# Mutations in a minibinder against precorrin-6x reductase

Target, precorrin-6x reductase from Synechococcales: MSAILMHRRTNRQIHVLVFAGTGEGPALVAALAQAGRDVSVSVVTEAAARAYRSADLNTVHVGSFRSVEDLSAHCLAHAVDAVVDATHPFALLISAQLHQVCSHLSLPLVRFERPGWTAPQTSLLSGVDAFAQQSLHGHRVLLALGARHLAAATQAGRAAGAIVKARVLPTPAAIRLAGAAGLSGDNLAVLRPLSGMRPGAVEAALCRRWAITDVLCRQSGGVADALWSTLSESLGFHLWKVKRPSPPDTVPVVQSPQELLACLDGLLV

Starting minibinder, 83 residues: MIENPTEEDIRAAFRRAGLEELLPAALAALEADIPGFAVSPSDDPNDPDDVRVLRYTKDPDGTGRFRLLDPDTGEFVDILVSS

The predicted pose of the binder on its target:
Amino acid sequence: MSAILMHRRTNRQIHVLVFAGTGEGPALVAALAQAGRDVSVSVVTEAAARAYRSADLNTVHVGSFRSVEDLSAHCLAHAVDAVVDATHPFALLISAQLHQVCSHLSLPLVRFERPGWTAPQTSLLSGVDAFAQQSLHGHRVLLALGARHLAAATQAGRAAGAIVKARVLPTPAAIRLAGAAGLSGDNLAVLRPLSGMRPGAVEAALCRRWAITDVLCRQSGGVADALWSTLSESLGFHLWKVKRPSPPDTVPVVQSPQELLACLDGLLV
Amino acid sequence: MIENPTEEDIRAAFRRAGLEELLPAALAALEADIPGFAVSPSDDPNDPDDVRVLRYTKDPDGTGRFRLLDPDTGEFVDILVSS
Repeated sequence: MSAILMHRRTNRQIHVLVFAGTGEGPALVAALAQAGRDVSVSVVTEAAARAYRSADLNTVHVGSFRSVEDLSAHCLAHAVDAVVDATHPFALLISAQLHQVCSHLSLPLVRFERPGWTAPQTSLLSGVDAFAQQSLHGHRVLLALGARHLAAATQAGRAAGAIVKARVLPTPAAIRLAGAAGLSGDNLAVLRPLSGMRPGAVEAALCRRWAITDVLCRQSGGVADALWSTLSESLGFHLWKVKRPSPPDTVPVVQSPQELLACLDGLLV
Repeated sequence: MIENPTEEDIRAAFRRAGLEELLPAALAALEADIPGFAVSPSDDPNDPDDVRVLRYTKDPDGTGRFRLLDPDTGEFVDILVSS
């Protein structure tokens, strides 16, 4: 496609709204802008918005939408032509809202998913409650999940017969959630993931300290997912990943900025 | 052992141990009576893979306790926190 086609089709550029939630967001936005699209970004926090301050963007929306009606109104008011769902794989509410809104407004919707890799000792689970169906007597399981998921995961691990350990972020809220899940004492560690000069050293030390045989995390892709896969290979523990949800069959999935551009070009013809 | 510490005494001890950023969480854990431990990377440029460990517990009489390593002596120090 020539540069004339990227700018000439109308007096108005094609407007793409990107819902960002991972570190790949800025690269997707940059690729869209370089291809001549008018780009807006939606992020949940002001901290996340900092990644977009230097970009030449139409708008940057900060915060969540309270309803599908609010999201629909936003898309119409800003004359959005297409939507990119580049939110975290487990951001289920916003992804479902985007699917509903884009279906109702007949807006093209594309899902971006980060590429992943899988270590040899990895099993995928349909959900945290499927972990309860495993036979883990004598196992020592580290829960590498967000604190809001610890109650269900602890119950599942104990039902499977395992000794359950967890790590949480150093925040009062995370600690209270872990306590409510029945985790304390030598079974509860507080740490910042990937911290220090060698990312993963704290996690490895914790796994050795606790003689971990299994780790439960989510299939999130990106750096955290890759870390647990690397540690599983080096330390020999079994890795359990809760599968990322599949998008609806009608929503195309891309894994690179180049695929995104090609996909959008086809949808916007 | 540090008894009847001021707020700055506690902060200074955590700072010396390289654990100052974990102090708010440790205090919240004691307040909520959720014992546990914290792990942080070493600040030692000569051993970047070393880790620091802080334990926080509540004694049976309700006294809060932090146990951390004094880097100058190599021995554990207990800090007792009332109420």

The target site combined a strand edge (L188, A189, V190), a helical face (P172, I175, G179), a second helix (V202, A205, W210) and the loops around them. All structures and effects described here came from computation, not from experiment.

In the starting model, the binder's first strand paired with the target's, through backbone hydrogen bonds from F37 to target L188 and V190 and from V39 to target V190. The binder's second helix and the following loop lay across target P170, P172 and I175. Binder E21 and R55 formed salt bridges with target R192 and D186, respectively. Each variant was made from the best design so far, called the parent, and compared with it.

## I34Y

I34Y was predicted to render the binder less sticky toward the target. Binder I34, in the loop between the second helix and the first strand, had rested against target I175 and G179. With tyrosine there, the complex could not be modelled reliably. Glycine leaves a shallow spot on a helix that suits a compact aliphatic group, and a long ring with a polar tip may have fitted it poorly. The starting design remained the parent.

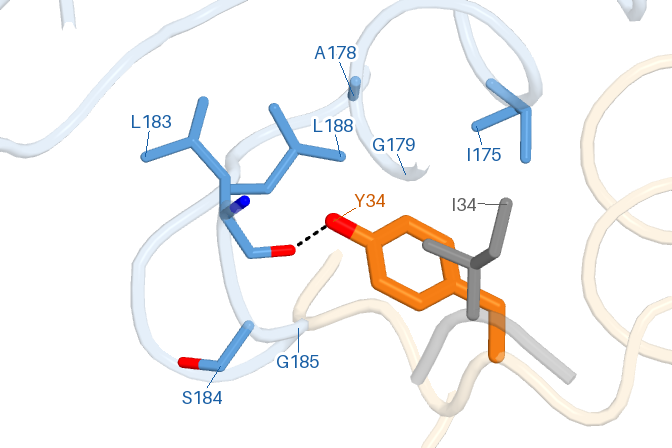
I34Y near target I175 and G179, with the old side chain in gray, the new one in orange and target residues in blue. Only one of the repeated predictions is pictured each time, with dashes for its possible hydrogen bonds; the text goes by what most predictions agree on, which may be fewer bonds.

## A28W/I34V

With A28W/I34V applied, the modelled interaction with the target strengthened. In the binder's second helix, A28 had touched target P172, whereas W28 spread over P170, T171 and P172. V34 kept the contacts that isoleucine had made with target I175 and G179. Aromatic rings often lie well against prolines, but the gain could have come from either mutation or both. This variant became the parent.

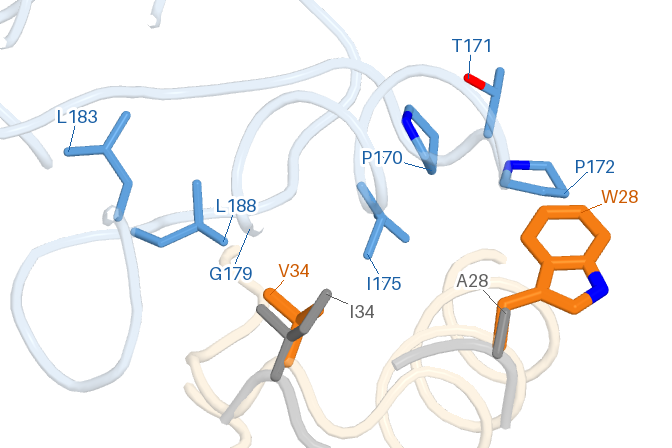
A28W and I34V with target P170, T171, P172, I175 and G179.

## A29R/V53G

The computed affinity of A29R/V53G was far lower than the parent's, and no dependable bound arrangement emerged. Binder A29, in the second helix, had faced target I175, and V53, in the second strand, had leaned on target R209. Arginine brought a charge to a nonpolar patch, while glycine removed a side chain and tends to destabilize strands. Either could explain the loss, and neither was kept.

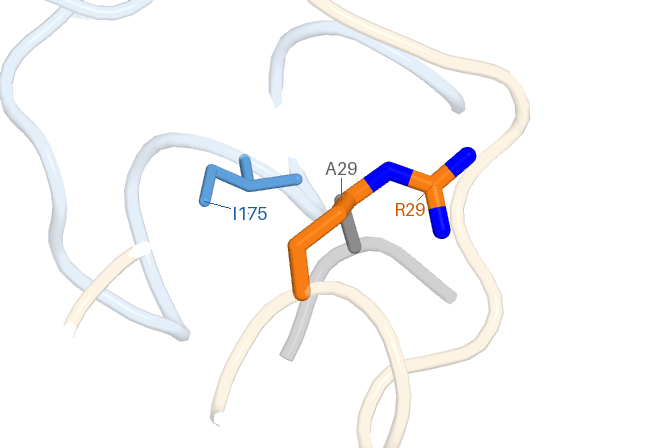
A29R beside target I175.

## A29D/G36Y

Binding was likely to be much poorer with A29D/G36Y, whose position on the target was left uncertain. Aspartate put a negative charge where binder A29 had met the hydrocarbon side chain of target I175. Binder G36, at the start of the first strand, had only grazed target G185 and L188, and tyrosine added a ring where the two backbones converged. Buried charge and crowding were both plausible causes. The parent was retained.

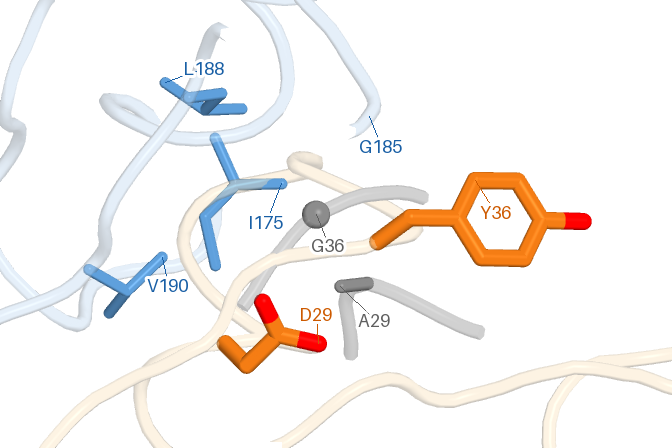
A29D and G36Y laid onto the parent's pose, near target I175, G185 and L188.

## G36W

G36W was expected to make the binder far less sticky. The glycine's faint contact with target G185 and L188 gave way to a model with no trustworthy placement. This single mutation showed that a large aromatic at binder position 36 was enough to upset the prediction. Light contact evidently did not mean spare room: glycine may have allowed the close approach, or the backbone shape, needed for strand pairing. G36 stayed.

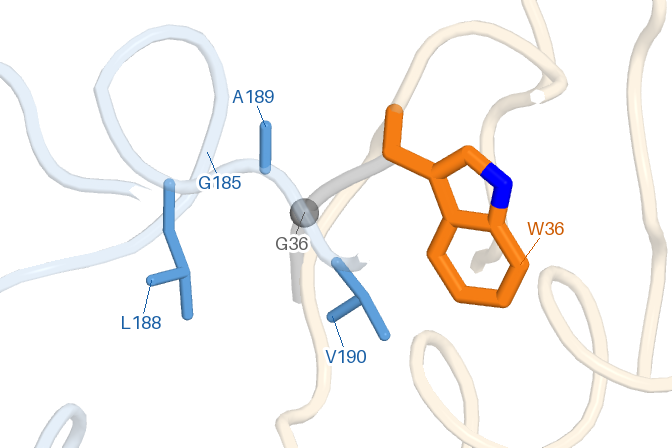
G36W superimposed on the parent's pose, beside target G185, L188, A189 and V190.

## P35Q/P41E

When P35Q/P41E was applied, the predicted interaction weakened greatly and the docking became uncertain. Binder P35, just before the first strand, had touched target S184 and made a backbone hydrogen bond with G185. Binder P41, at the strand's far end, had sat against target S195, G196 and V202. Replacing both rigid rings with flexible polar side chains may have loosened the strand, though their separate effects were unknown. Both prolines were kept.

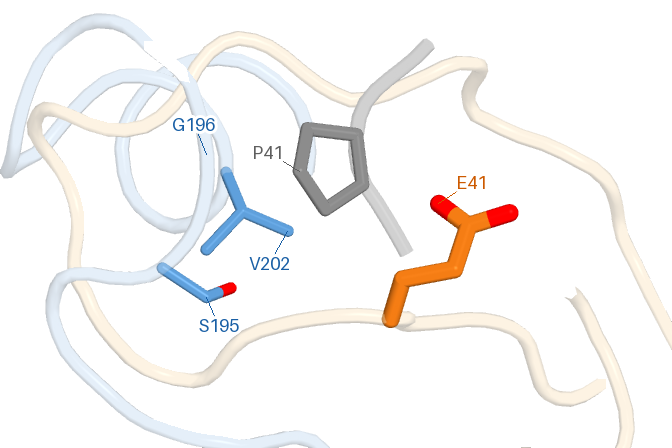
P41E overlaid on the parent's pose, near target S195, G196 and V202.

## V34A/P35R

V34A/P35R appeared to have far lower affinity than the parent, with no well-defined complex in the prediction. Alanine offered less surface than binder V34 had presented to target I175 and G179. Arginine removed the proline that had met target S184 and bonded through its backbone to G185. Arginine can make the same backbone bond, so any harm at position 35 more likely involved loop shape, bulk or charge. The pair was dropped.

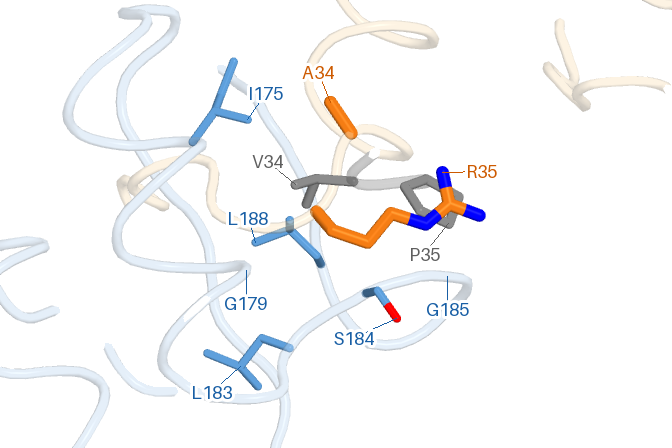
V34A and P35R laid onto the parent's pose, with target I175, G179, S184 and G185.

## V39L/V51S

With V39L/V51S, binding was likely to be much worse, and the model did not settle on a credible interface. Binder V39 had joined the backbone pairing at target V190 and touched V202, while V51 in the second strand had touched target A205. Valine favors strands and presents a short nonpolar surface, well suited to lying against this target helix. Leucine may have been too long, or serine too small and polar. The parent was unchanged.

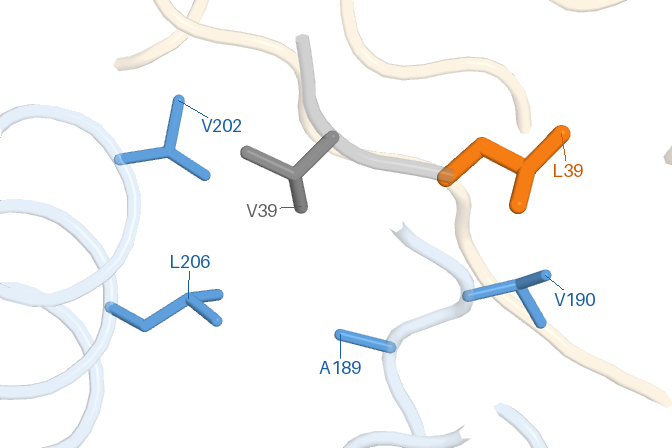
V39L among target A189, V190, V202 and L206.

## P35L/F37Y

P35L/F37Y left the binder far less sticky in the prediction, without a reliable binding mode. Binder F37 had anchored the strand pairing, with its ring among target D186, L188, A189, L206 and W210. Tyrosine added a hydroxyl to that largely nonpolar pocket, where it may have lacked room or a partner. However, the proline next to target S184 and G185 was also lost, so tyrosine could not be blamed alone. Neither mutation was carried forward.

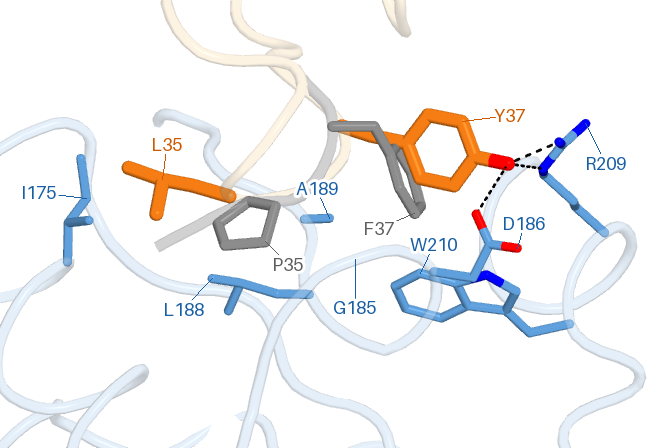
P35L and F37Y with target G185, D186, L188, A189 and W210.

## V53Y

Under V53Y, the computed interaction weakened sharply. Binder V53 had lain against target R209, and the tyrosine variant could not be placed with confidence. Tyrosine can stack on arginine, but here the ring may have crowded the space between the binder's sheet and the target. That single contact did not by itself explain so large a loss. Valine was retained.

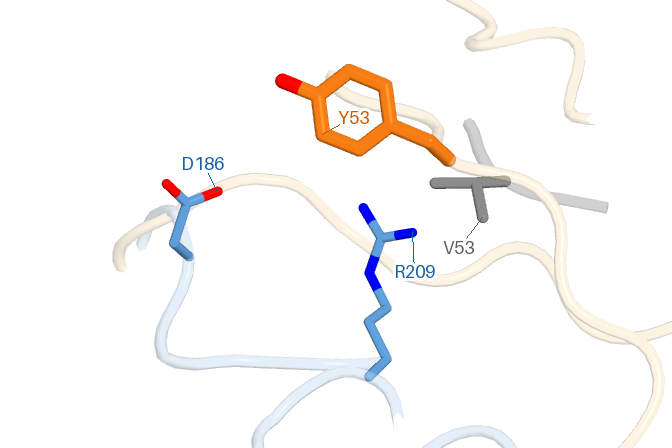
V53Y superimposed on the parent's pose, near target D186 and R209.

## F37L

The F37L variant's predicted affinity was higher than the parent's. Binder L37 preserved the backbone hydrogen bonds to target L188 and V190 and the contacts with A189 and W210, while giving up the ring's packing against D186, L188 and L206. Elsewhere, binder V39 gained contact with target L191, and binder D49 left target R208 to form a salt bridge with R198. The smaller, still hydrophobic side chain may have let the strands settle together more favorably, even though it touched less of the pocket. This variant became the parent.

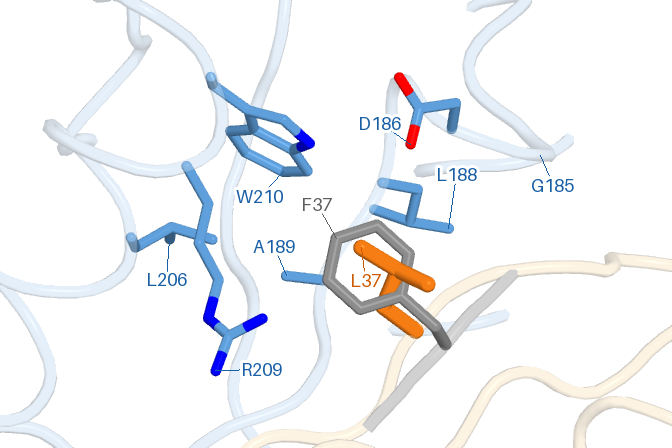
F37L among target D186, L188, A189, L206 and W210.

## P35D/V39A

P35D/V39A was likely to bind much more poorly, and its bound position was unresolved. Binder P35 had supplied the backbone hydrogen bond to target G185, and aspartate both freed that loop and put a negative charge near target D186. Binder V39 had bonded to target V190 and touched L191 and V202, which alanine would reach less well. This was another unfavorable replacement of P35, but each had come with a second mutation, so the proline's importance remained an inference. The parent stood.

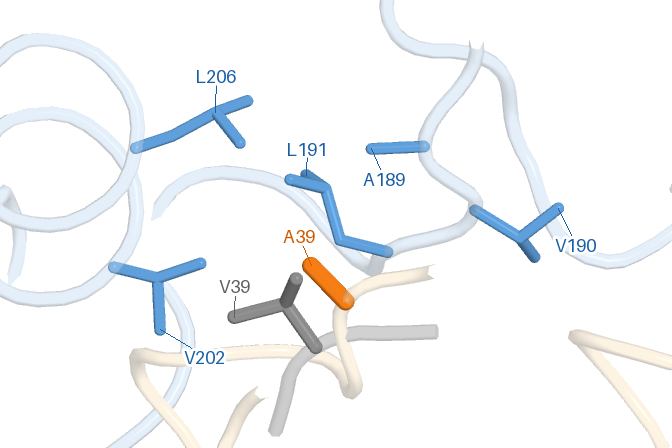
V39A laid onto the parent's pose, near target V190, L191 and V202.

## A25G

A25G was predicted to render the binder far less sticky, and it yielded no convincing complex. The methyl group of binder A25 had touched target P170. Glycine removed that contact and also favors helices much less than alanine does. The size of the loss suggested that the stability of the second helix mattered along with the contact itself. A25 was kept.

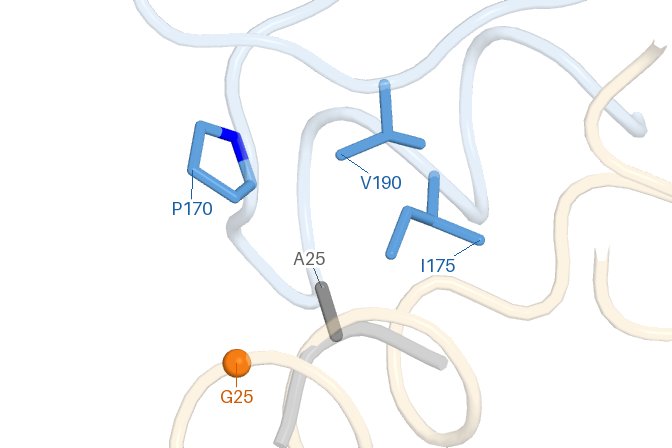
A25G overlaid on the parent's pose, with target P170, I175 and V190.

## L37I/V53D

When L37I/V53D was applied, the modelled interaction weakened greatly. Binder I37 kept the backbone bonds to target L188 and V190 but lost leucine's contacts with A189 and W210. Binder D53 formed a salt bridge with target R209, which valine had only brushed. Meanwhile, binder V39 lost target L191, and binder D49 lost its salt bridge with R198.

Isoleucine branches closer to the backbone than leucine and may have filled the pocket less well, while aspartate is a poor strand former. Whichever mattered more, the new salt bridge did not compensate, and the variant was set aside.

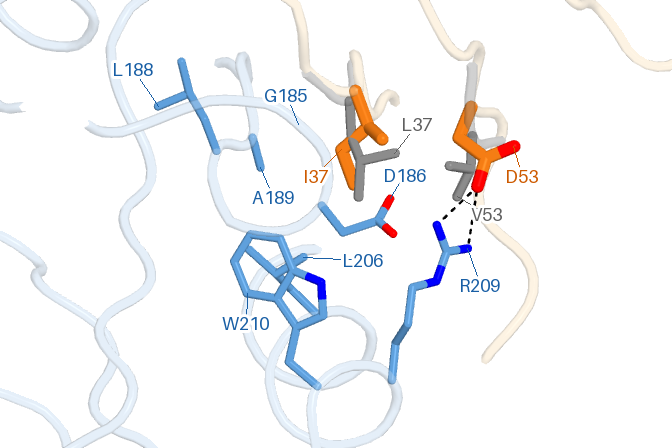
L37I and V53D with target L188, A189, R209 and W210.

## D43F/Y56M

Compared with the parent, D43F/Y56M had far lower computed affinity and no secure placement. Binder D43, in a loop, had been in marginal contact with target M197, as had Y56, in the second strand, with target V190. Such slight contacts did not explain the result. The mutations may instead have disturbed the binder's own loop or sheet. Neither was kept.

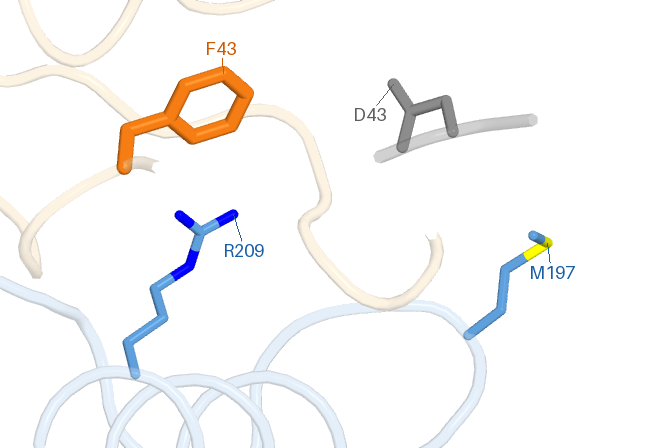
D43F laid onto the parent's pose, with target M197 and R209.

## W28A/A29L

With W28A/A29L, binding was likely to be far better. Binder W28 had by then been touching target T171 and P172, and the restored alanine met both of these as well as P170. Binder L29 kept alanine's contact with target I175 and reached on to V190.

The surrounding contacts shifted too. Binder A25 traded target P170 for V190, and binder E31 gained contact with target P172 and a hydrogen bond to R176 involving the backbone. Binder L22 lost target P170, and V34 lost G179.

Leucine plausibly filled a nonpolar gap between the target's helix and strand, consistent with the poor predictions for variants carrying a charge at position 29. Removing tryptophan may also have let the helix reseat, and the two effects were not separated. Both mutations were kept.

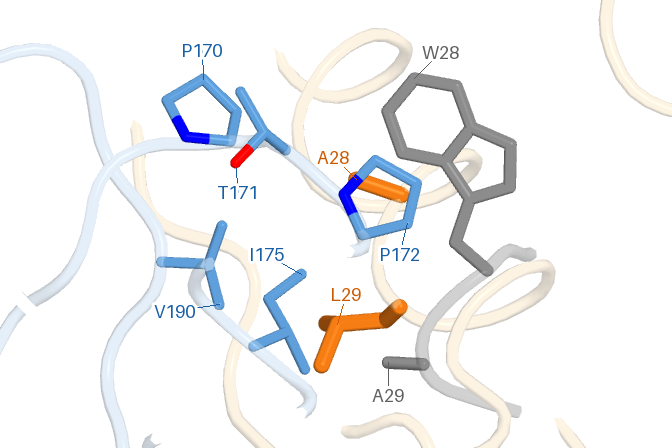
W28A and A29L with target P170, T171, P172, I175 and V190.

## The resulting design

The best design overall was the W28A/A29L variant: MIENPTEEDIRAAFRRAGLEELLPAALALLEADVPGLAVSPSDDPNDPDDVRVLRYTKDPDGTGRFRLLDPDTGEFVDILVSS

It differed from the start by A29L/I34V/F37L, since position 28 had returned to alanine. Its predicted binding was far better than the starting design's, and its interface was modelled with confidence.

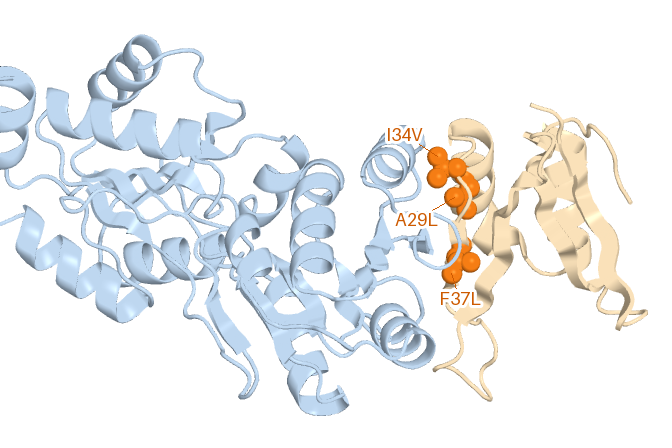
The final complex, with the target in pale blue, the binder in pale orange and side chains that differ from the start as orange spheres.

## What the target wants from a binder

The predictions favored a binder strand paired with the target's exposed edge, with backbone hydrogen bonds from binder positions 35, 37 and 39 to target G185, L188 and V190. Position 37 did best with leucine, directed toward target W210. Glycine suited position 36, and valines at 39 and 51 covered target L191, V202 and A205. The prolines at 35 and 41 appeared worth keeping, although neither was changed alone.

On the helical side, the predictions favored alanine at binder position 25 and alanine at 28 together with leucine at 29, which spanned target I175 and V190. A compact branched side chain, valine or isoleucine, suited position 34. At the rim, the best model held salt bridges from binder D49 to target R198 and from binder R55 to target D186.

The clearest things to avoid, each predicted to be harmful alone, were large aromatics at binder positions 34, 36 and 53 and glycine at 25. Charge at 29, isoleucine or tyrosine at 37, and replacements of V39 or V51 were disfavored only as parts of double mutants. Overall, the models preferred well-fitted aliphatic side chains around an undisturbed strand pairing.